Side-chain preferences of a nanobody against a Streptomyces antibiotic biosynthesis monooxygenase

The target is the monooxygenase, or possibly one domain of it: MLAIRIHTERGESFERPALGFLSELVARIGADGDHFVIVERLTADPDEYIQVWHDEGEDYQLEHRAGSADRHFRTCLPAAAEVAAFMARWARGEKDWDSGAPWERLDFPPEPADAPALDPQGS

The starting nanobody (VHH): QLQLVESGGGLVQAGGSMRLSCAASGFSMNYPIGWHRQAPGKQRELVAKILLGRPSYDDSVKGRFTISRDNTKNTVYLQMNSLKVEDTAVYYCAAAASPYSDNFDYWGQGTQVTVSS

This is the structural model for those sequences.
Amino acid sequence: MLAIRIHTERGESFERPALGFLSELVARIGADGDHFVIVERLTADPDEYIQVWHDEGEDYQLEHRAGSADRHFRTCLPAAAEVAAFMARWARGEKDWDSGAPWERLDFPPEPADAPALDPQGS
Amino acid sequence: QLQLVESGGGLVQAGGSMRLSCAASGFSMNYPIGWHRQAPGKQRELVAKILLGRPSYDDSVKGRFTISRDNTKNTVYLQMNSLKVEDTAVYYCAAAASPYSDNFDYWGQGTQVTVSS
Repeated sequence: MLAIRIHTERGESFERPALGFLSELVARIGADGDHFVIVERLTADPDEYIQVWHDEGEDYQLEHRAGSADRHFRTCLPAAAEVAAFMARWARGEKDWDSGAPWERLDFPPEPADAPALDPQGS
Repeated sequence: QLQLVESGGGLVQAGGSMRLSCAASGFSMNYPIGWHRQAPGKQRELVAKILLGRPSYDDSVKGRFTISRDNTKNTVYLQMNSLKVEDTAVYYCAAAASPYSDNFDYWGQGTQVTVSS
């Protein structure tokens, strides 16, 4: 049993879906108003998810976050079936689910420090 | 190469207008982009957000500020009208890494807006 929820750009939400249905959604996306599928675990961790963006005629942009912003990864893949396979393995919690793709870790700049008090004195 | 670079800040008289720009290099359209501001001694606050052409605003700026996105230039704008001294702050462009996330992970360096009376 998979404890996941799927969200789409159309505003659809599917809780505990069959994995075959995830494959159908990934194959569907690409047209205006329907570019992405987001999969999250039903735990209360907003920093654990896998998502895909697709525009018709372009590669799929597949991303996942593994618990924090400094563990956010992206890869681009040419085929919906390949994307769906990675997302299904992620959903099943398979060890090494991410092997076989050229994942790039995304670096986020540090969040800016609190703004200092303005100095009204001129020089 | 994900990068957010703000520009357009400066000094303006109360009642005036200013447009801020955020160049969002390497971002795809699925990333919500927001403008945050931080006045001295205050916490940073979200002012406006845009996702796929759908804007939202903090109540303190509704009717005065407009957020927009030019997809061909990968740039997000904040048009600020009827500026008040209370709008004085460092304005930051930020992006969330998911369309459904309220956590902003990518931050620019900020641009100062100073509204004089």

The site is a sheet that mixes hydrophobic residues (Phe36, Ile38, Trp53) with polar and charged ones (Gln51, Glu63, Arg65), together with a loop carrying Phe108. The binder covers the sheet with its CDRs and meets the loop with CDR3 and framework residues. Numbering is sequential along each chain, not an antibody scheme. All structures and effects of substitutions here are computed rather than measured.

Binder Tyr31, in CDR1, rests against target Glu63 and hydrogen-bonds to it. Given Tyr31→Lys, the binder is predicted to bind about as well as before. Lysine forms a salt bridge with Glu63, but binder Ser28 loses its hydrogen bond to target Gln61, so gains and losses may cancel. The starting design remains the incumbent, meaning the best so far.

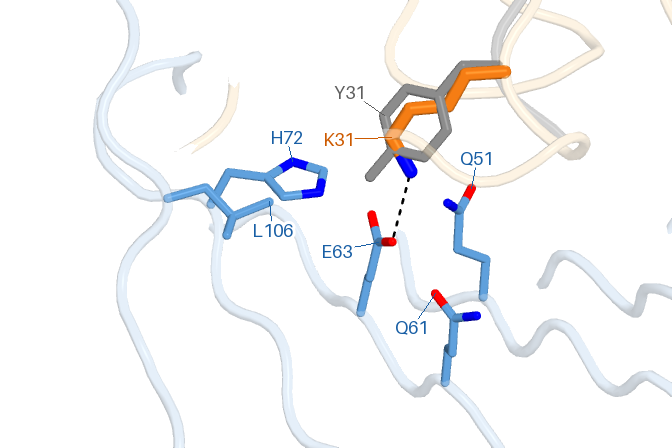
Tyr31→Lys near target Gln61 and Glu63, with the old side chain gray, the new one orange and target residues blue. Dashes in these pictures mark polar contacts in a single prediction; a bond that most other predictions lack is treated as absent in the text.

Pro99→Tyr changes a CDR3 residue that touches target Ile38. Predicted binding is enhanced, and this variant becomes the incumbent. Tyrosine lies against target Phe36, Ile38, Gln51 and Trp53 and hydrogen-bonds to Glu63, probably covering a largely hydrophobic patch that proline leaves open.

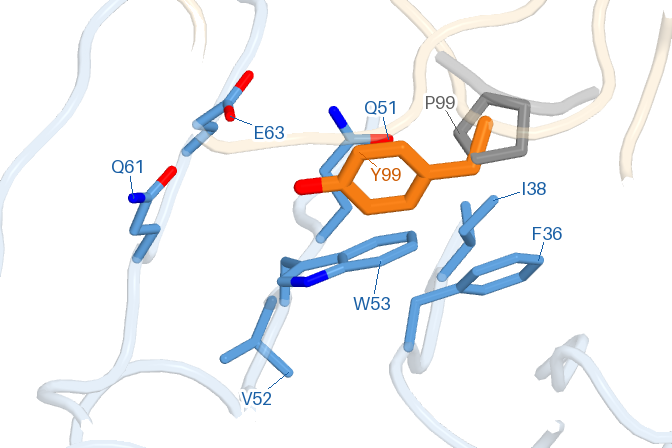
Pro99→Tyr among target Phe36, Ile38, Gln51, Trp53 and Glu63.

Next is Asn30→Tyr, where the CDR1 asparagine leans on target Trp53. Modelled binding holds, and the incumbent stays. Tyrosine keeps that contact and adds a hydrogen bond to target Asp55, which may only replace bonds to water.

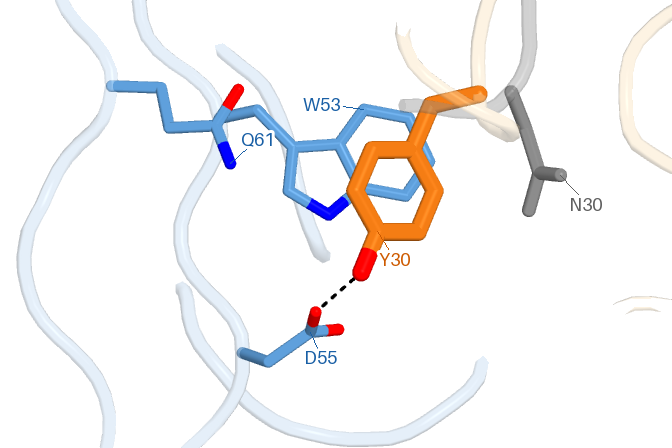
Asn30→Tyr beside target Trp53 and Asp55.

Tyr99→Lys removes the ring that spans target Phe36, Ile38, Gln51 and Trp53. Set against the incumbent, this variant is a far weaker predicted binder. No reliable pose emerges, so there are no contacts to read, though burying a charge on this patch is plausibly costly.

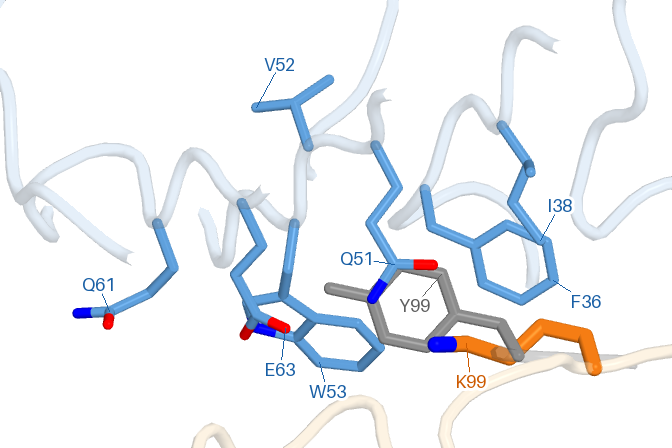
Tyr99→Lys with target Phe36, Ile38, Gln51 and Trp53.

If the binder is given Tyr31→Arg, replacing the tyrosine bonded to target Glu63, it is expected to bind far better. Arginine makes a salt bridge with Glu63, and the backbone of binder Gly26 gains a hydrogen bond to target Arg74. Binder Ala97 loses a backbone bond to target Tyr49, and binder Tyr99 leaves target Ile38. Lysine also made the bridge, so arginine's reach and broad guanidinium group may matter beyond charge, although lysine was tried before Tyr99 was present. The incumbent now carries Pro99→Tyr + Tyr31→Arg.

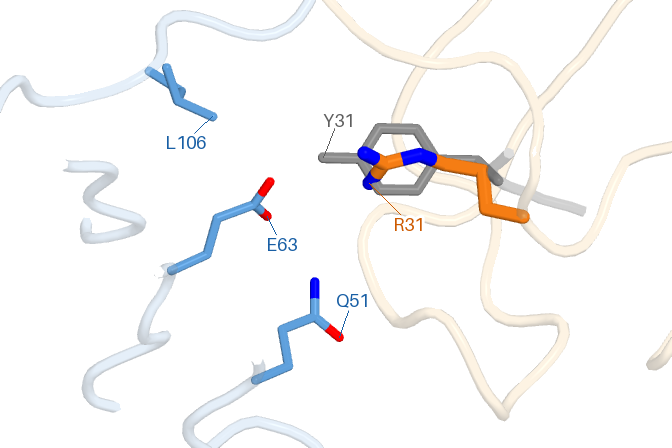
Tyr31→Arg near target Gln51, Glu63 and Leu106.

Asp105→Met replaces a CDR3 residue that forms a salt bridge with target Arg65 and touches target Phe108. Predicted binding is greatly diminished. Methionine merely rests against Arg65, and the bond from binder Gly26 to target Arg74 disappears. The lost charge pairing is the likely cause.

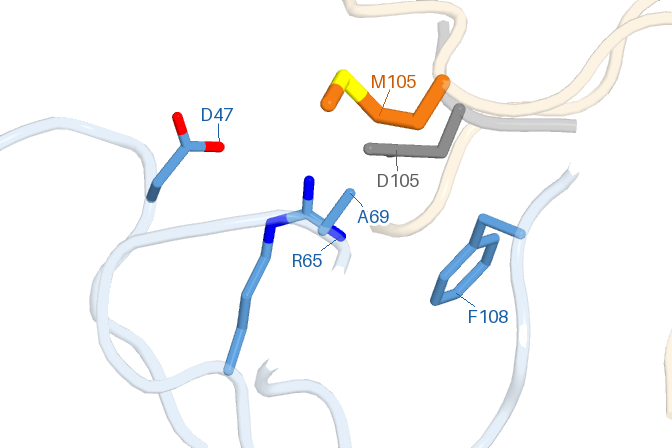
Asp105→Met beside target Arg65 and Phe108.

With Asp105→Pro, the same partner of target Arg65 and Phe108 is exchanged, and modelled binding worsens sharply. The complex cannot be placed with confidence. Proline has no charge to offer and may also distort the CDR3 backbone.

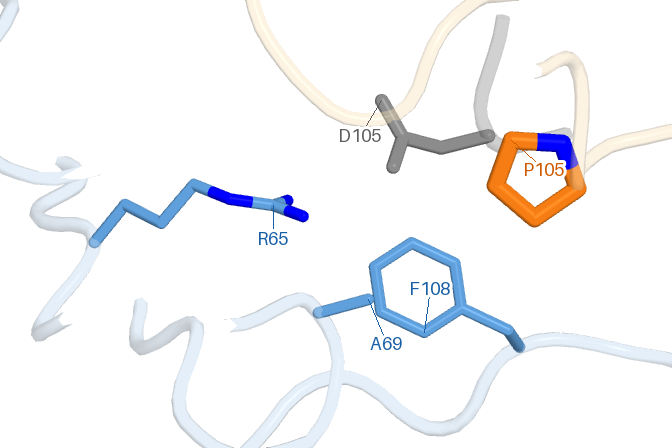
Asp105→Pro with target Arg65, Ala69 and Phe108.

In the incumbent, Tyr99 contacts target Phe36, Gln51 and Trp53, and its backbone hydrogen-bonds to Gln51. The Tyr99→Leu variant is predicted to be a roughly equivalent binder, so tyrosine stays. Leucine keeps all those contacts, though binder Arg44 stops packing against target Pro112. Hydrophobic bulk seems sufficient here, even without a ring.

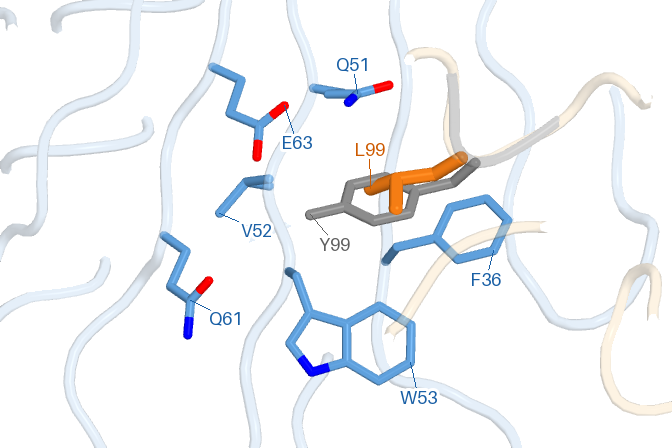
Tyr99→Leu among target Phe36, Gln51 and Trp53.

Given Asn30→Val, at the position next to target Trp53, the binder is expected to bind far worse. The pose shifts, putting valine against target Phe36, Ile38, Gln51 and Trp53. Some contacts appear elsewhere, but binder Ala97 loses both target Gln51 and Phe108. Valine may be competing for the patch that binder Tyr99 covers, pulling the nanobody into a poorer fit.

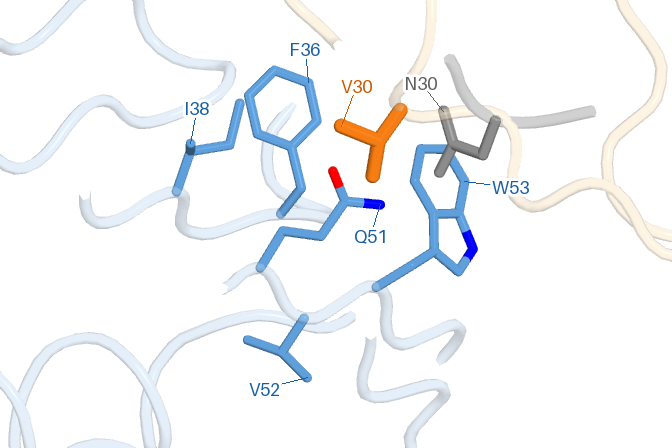
Asn30→Val near target Phe36, Ile38, Gln51 and Trp53, with the old binder laid onto the new pose.

Ala97→Gln alters a CDR3 residue that touches target Phe108 and bonds through its backbone to target Gln51. Computed binding is diminished. Glutamine keeps both contacts and adds packing and a hydrogen bond with target His72, so the contacts do not explain the result. Crowding is one possibility.

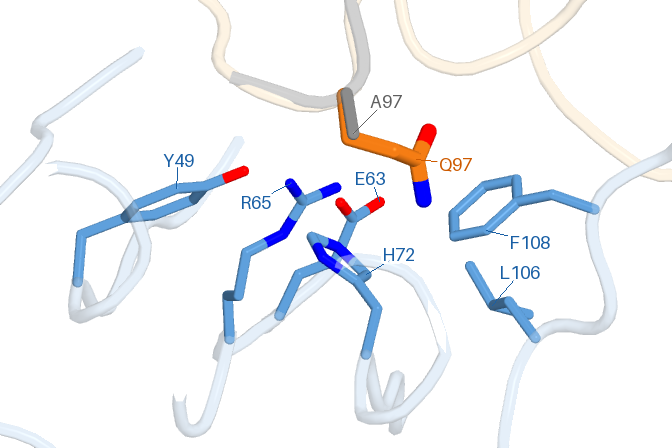
Ala97→Gln beside target His72 and Phe108.

Next comes Asp105→Ile, replacing the aspartate paired with target Arg65. Predicted binding worsens greatly. Isoleucine only grazes target Arg65 and Phe108, and binder Ala97 also loses Phe108. A hydrophobic side chain apparently cannot stand in for the carboxylate.

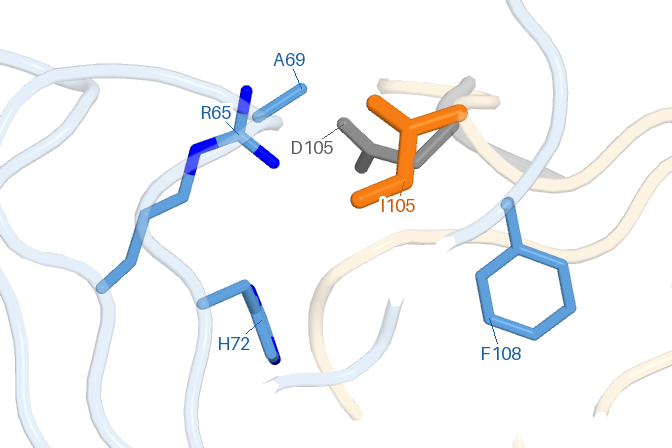
Asp105→Ile near target Arg65, His72 and Phe108.

Tyr99→Ala trims the side chain lying on target Phe36, Gln51 and Trp53. This variant is a weaker modelled binder than the incumbent. Alanine retains the backbone bond to Gln51 but packs against Phe36 alone, presumably leaving much of the patch uncovered.

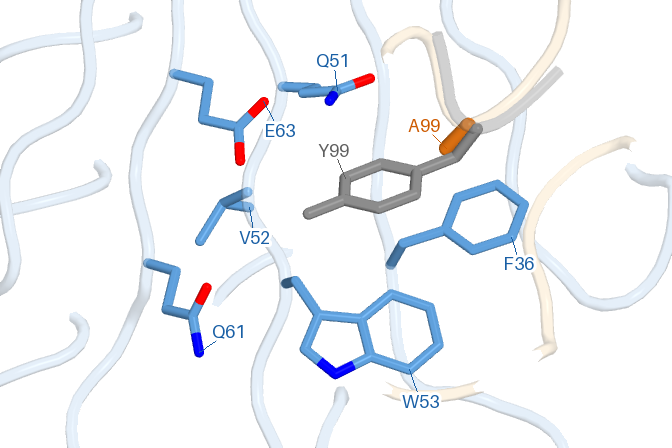
Tyr99→Ala with target Phe36, Gln51 and Trp53.

If the binder instead receives Tyr99→Asn over those same three target residues, it is predicted to bind far worse. Asparagine gains a second hydrogen bond to Gln51 but misses Trp53. It costs more than alanine does, suggesting that the new bond does not repay stripping water from a polar amide.

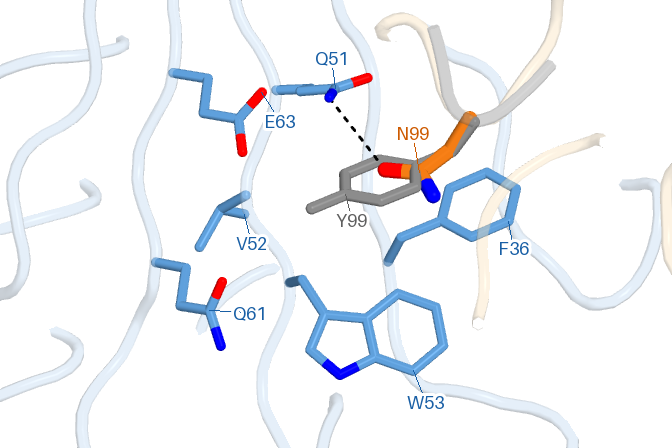
Tyr99→Asn among target Phe36, Gln51 and Trp53.

Tyr99→Lys is examined again at this patch, now with binder Arg31 present. Computed binding is greatly diminished. Lysine keeps the tyrosine's contacts, while target Phe108 loses binder Ala97 and Asp105 and gains binder Leu2. Touching the same residues is probably not enough when it brings a charge onto a hydrophobic surface.

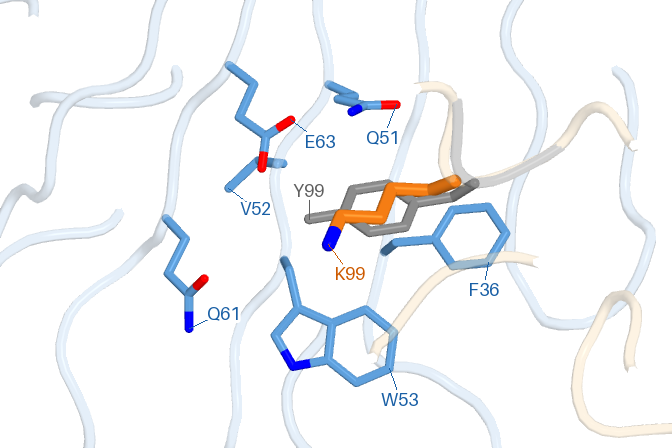
Tyr99→Lys near target Phe36, Gln51, Trp53 and Glu63.

With Asn30→Leu, the residue against target Trp53 becomes aliphatic, and predicted binding worsens. Leucine still touches Trp53, but binder Leu2 loses target Leu106 and binder Gly26 loses its bond to target Arg74. The substitution may disturb how CDR1 and its neighbors sit.

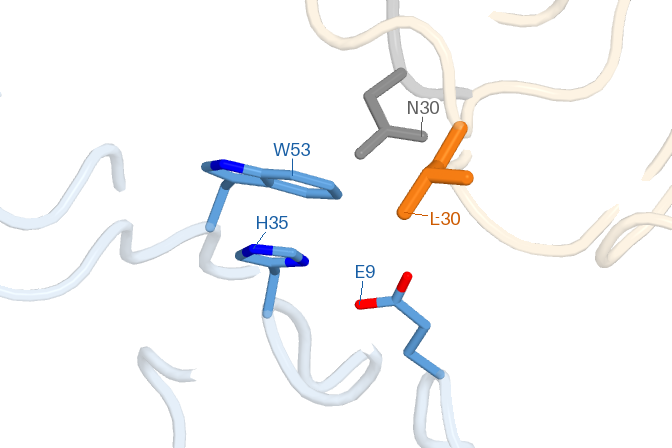
Asn30→Leu beside target Glu9, His35 and Trp53.

Binder Tyr106, in CDR3, lies against target Phe108 and Pro109. The Tyr106→Leu variant is a stronger predicted binder and becomes the incumbent. Leucine keeps both contacts, and binder Leu2 and Phe27 now reach Phe108 too. The smaller side chain perhaps lets these hydrophobic residues close around the target's ring.

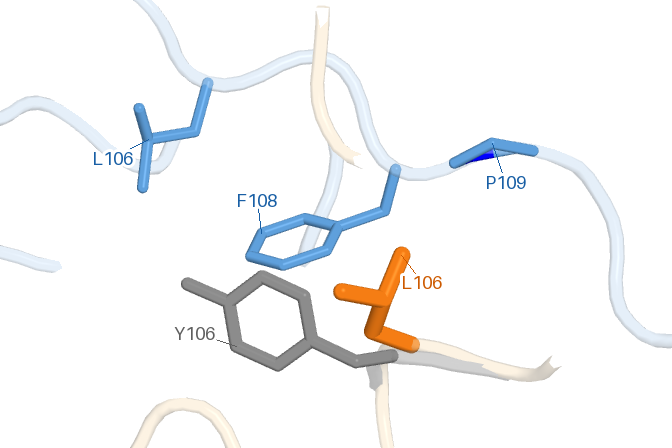
Binder Tyr106→Leu with target Leu106, Phe108 and Pro109.

Given Ala97→Tyr, where alanine meets target Gln51 and Phe108, the binder is expected to bind worse. Tyrosine adds contacts with target His72 and Leu106, but binder Phe27 loses target Phe108 and binder Tyr100 loses its hydrogen bond to target His7. As with glutamine, the space may be too tight for a larger residue.

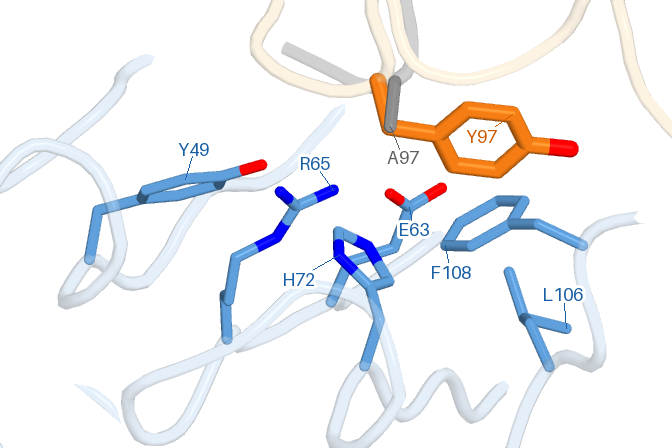
Ala97→Tyr near target His72, Leu106 and Phe108.

The best design overall carries Tyr31→Arg + Pro99→Tyr + Tyr106→Leu. Its interface is modelled with confidence, and it is predicted to bind far better than the start.

Its sequence: QLQLVESGGGLVQAGGSMRLSCAASGFSMNRPIGWHRQAPGKQRELVAKILLGRPSYDDSVKGRFTISRDNTKNTVYLQMNSLKVEDTAVYYCAAAASYYSDNFDLWGQGTQVTVSS

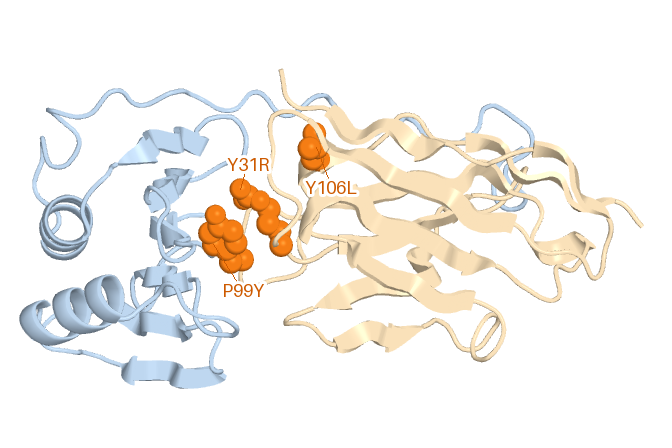
The final complex, with the target pale blue, the binder pale orange and the side chains that differ from the start as orange spheres.

For this target, the predictions favor two charge pairs: binder Arg31 with target Glu63, and binder Asp105 with target Arg65. They also favor a sizeable hydrophobic residue, tyrosine or leucine, at binder position 99 over target Phe36 and Trp53. Around target Phe108, they prefer leucine to tyrosine at binder position 106, with a small alanine at 97. Binder position 30 accepts asparagine or tyrosine.

On the binder side, the predictions argue against lysine, asparagine, alanine or proline at 99, nonpolar replacements at 105, added bulk at 97, and valine or leucine at 30. Several of those substitutions add contacts and still lower predicted binding, so judge a new contact by its chemistry and by what it displaces.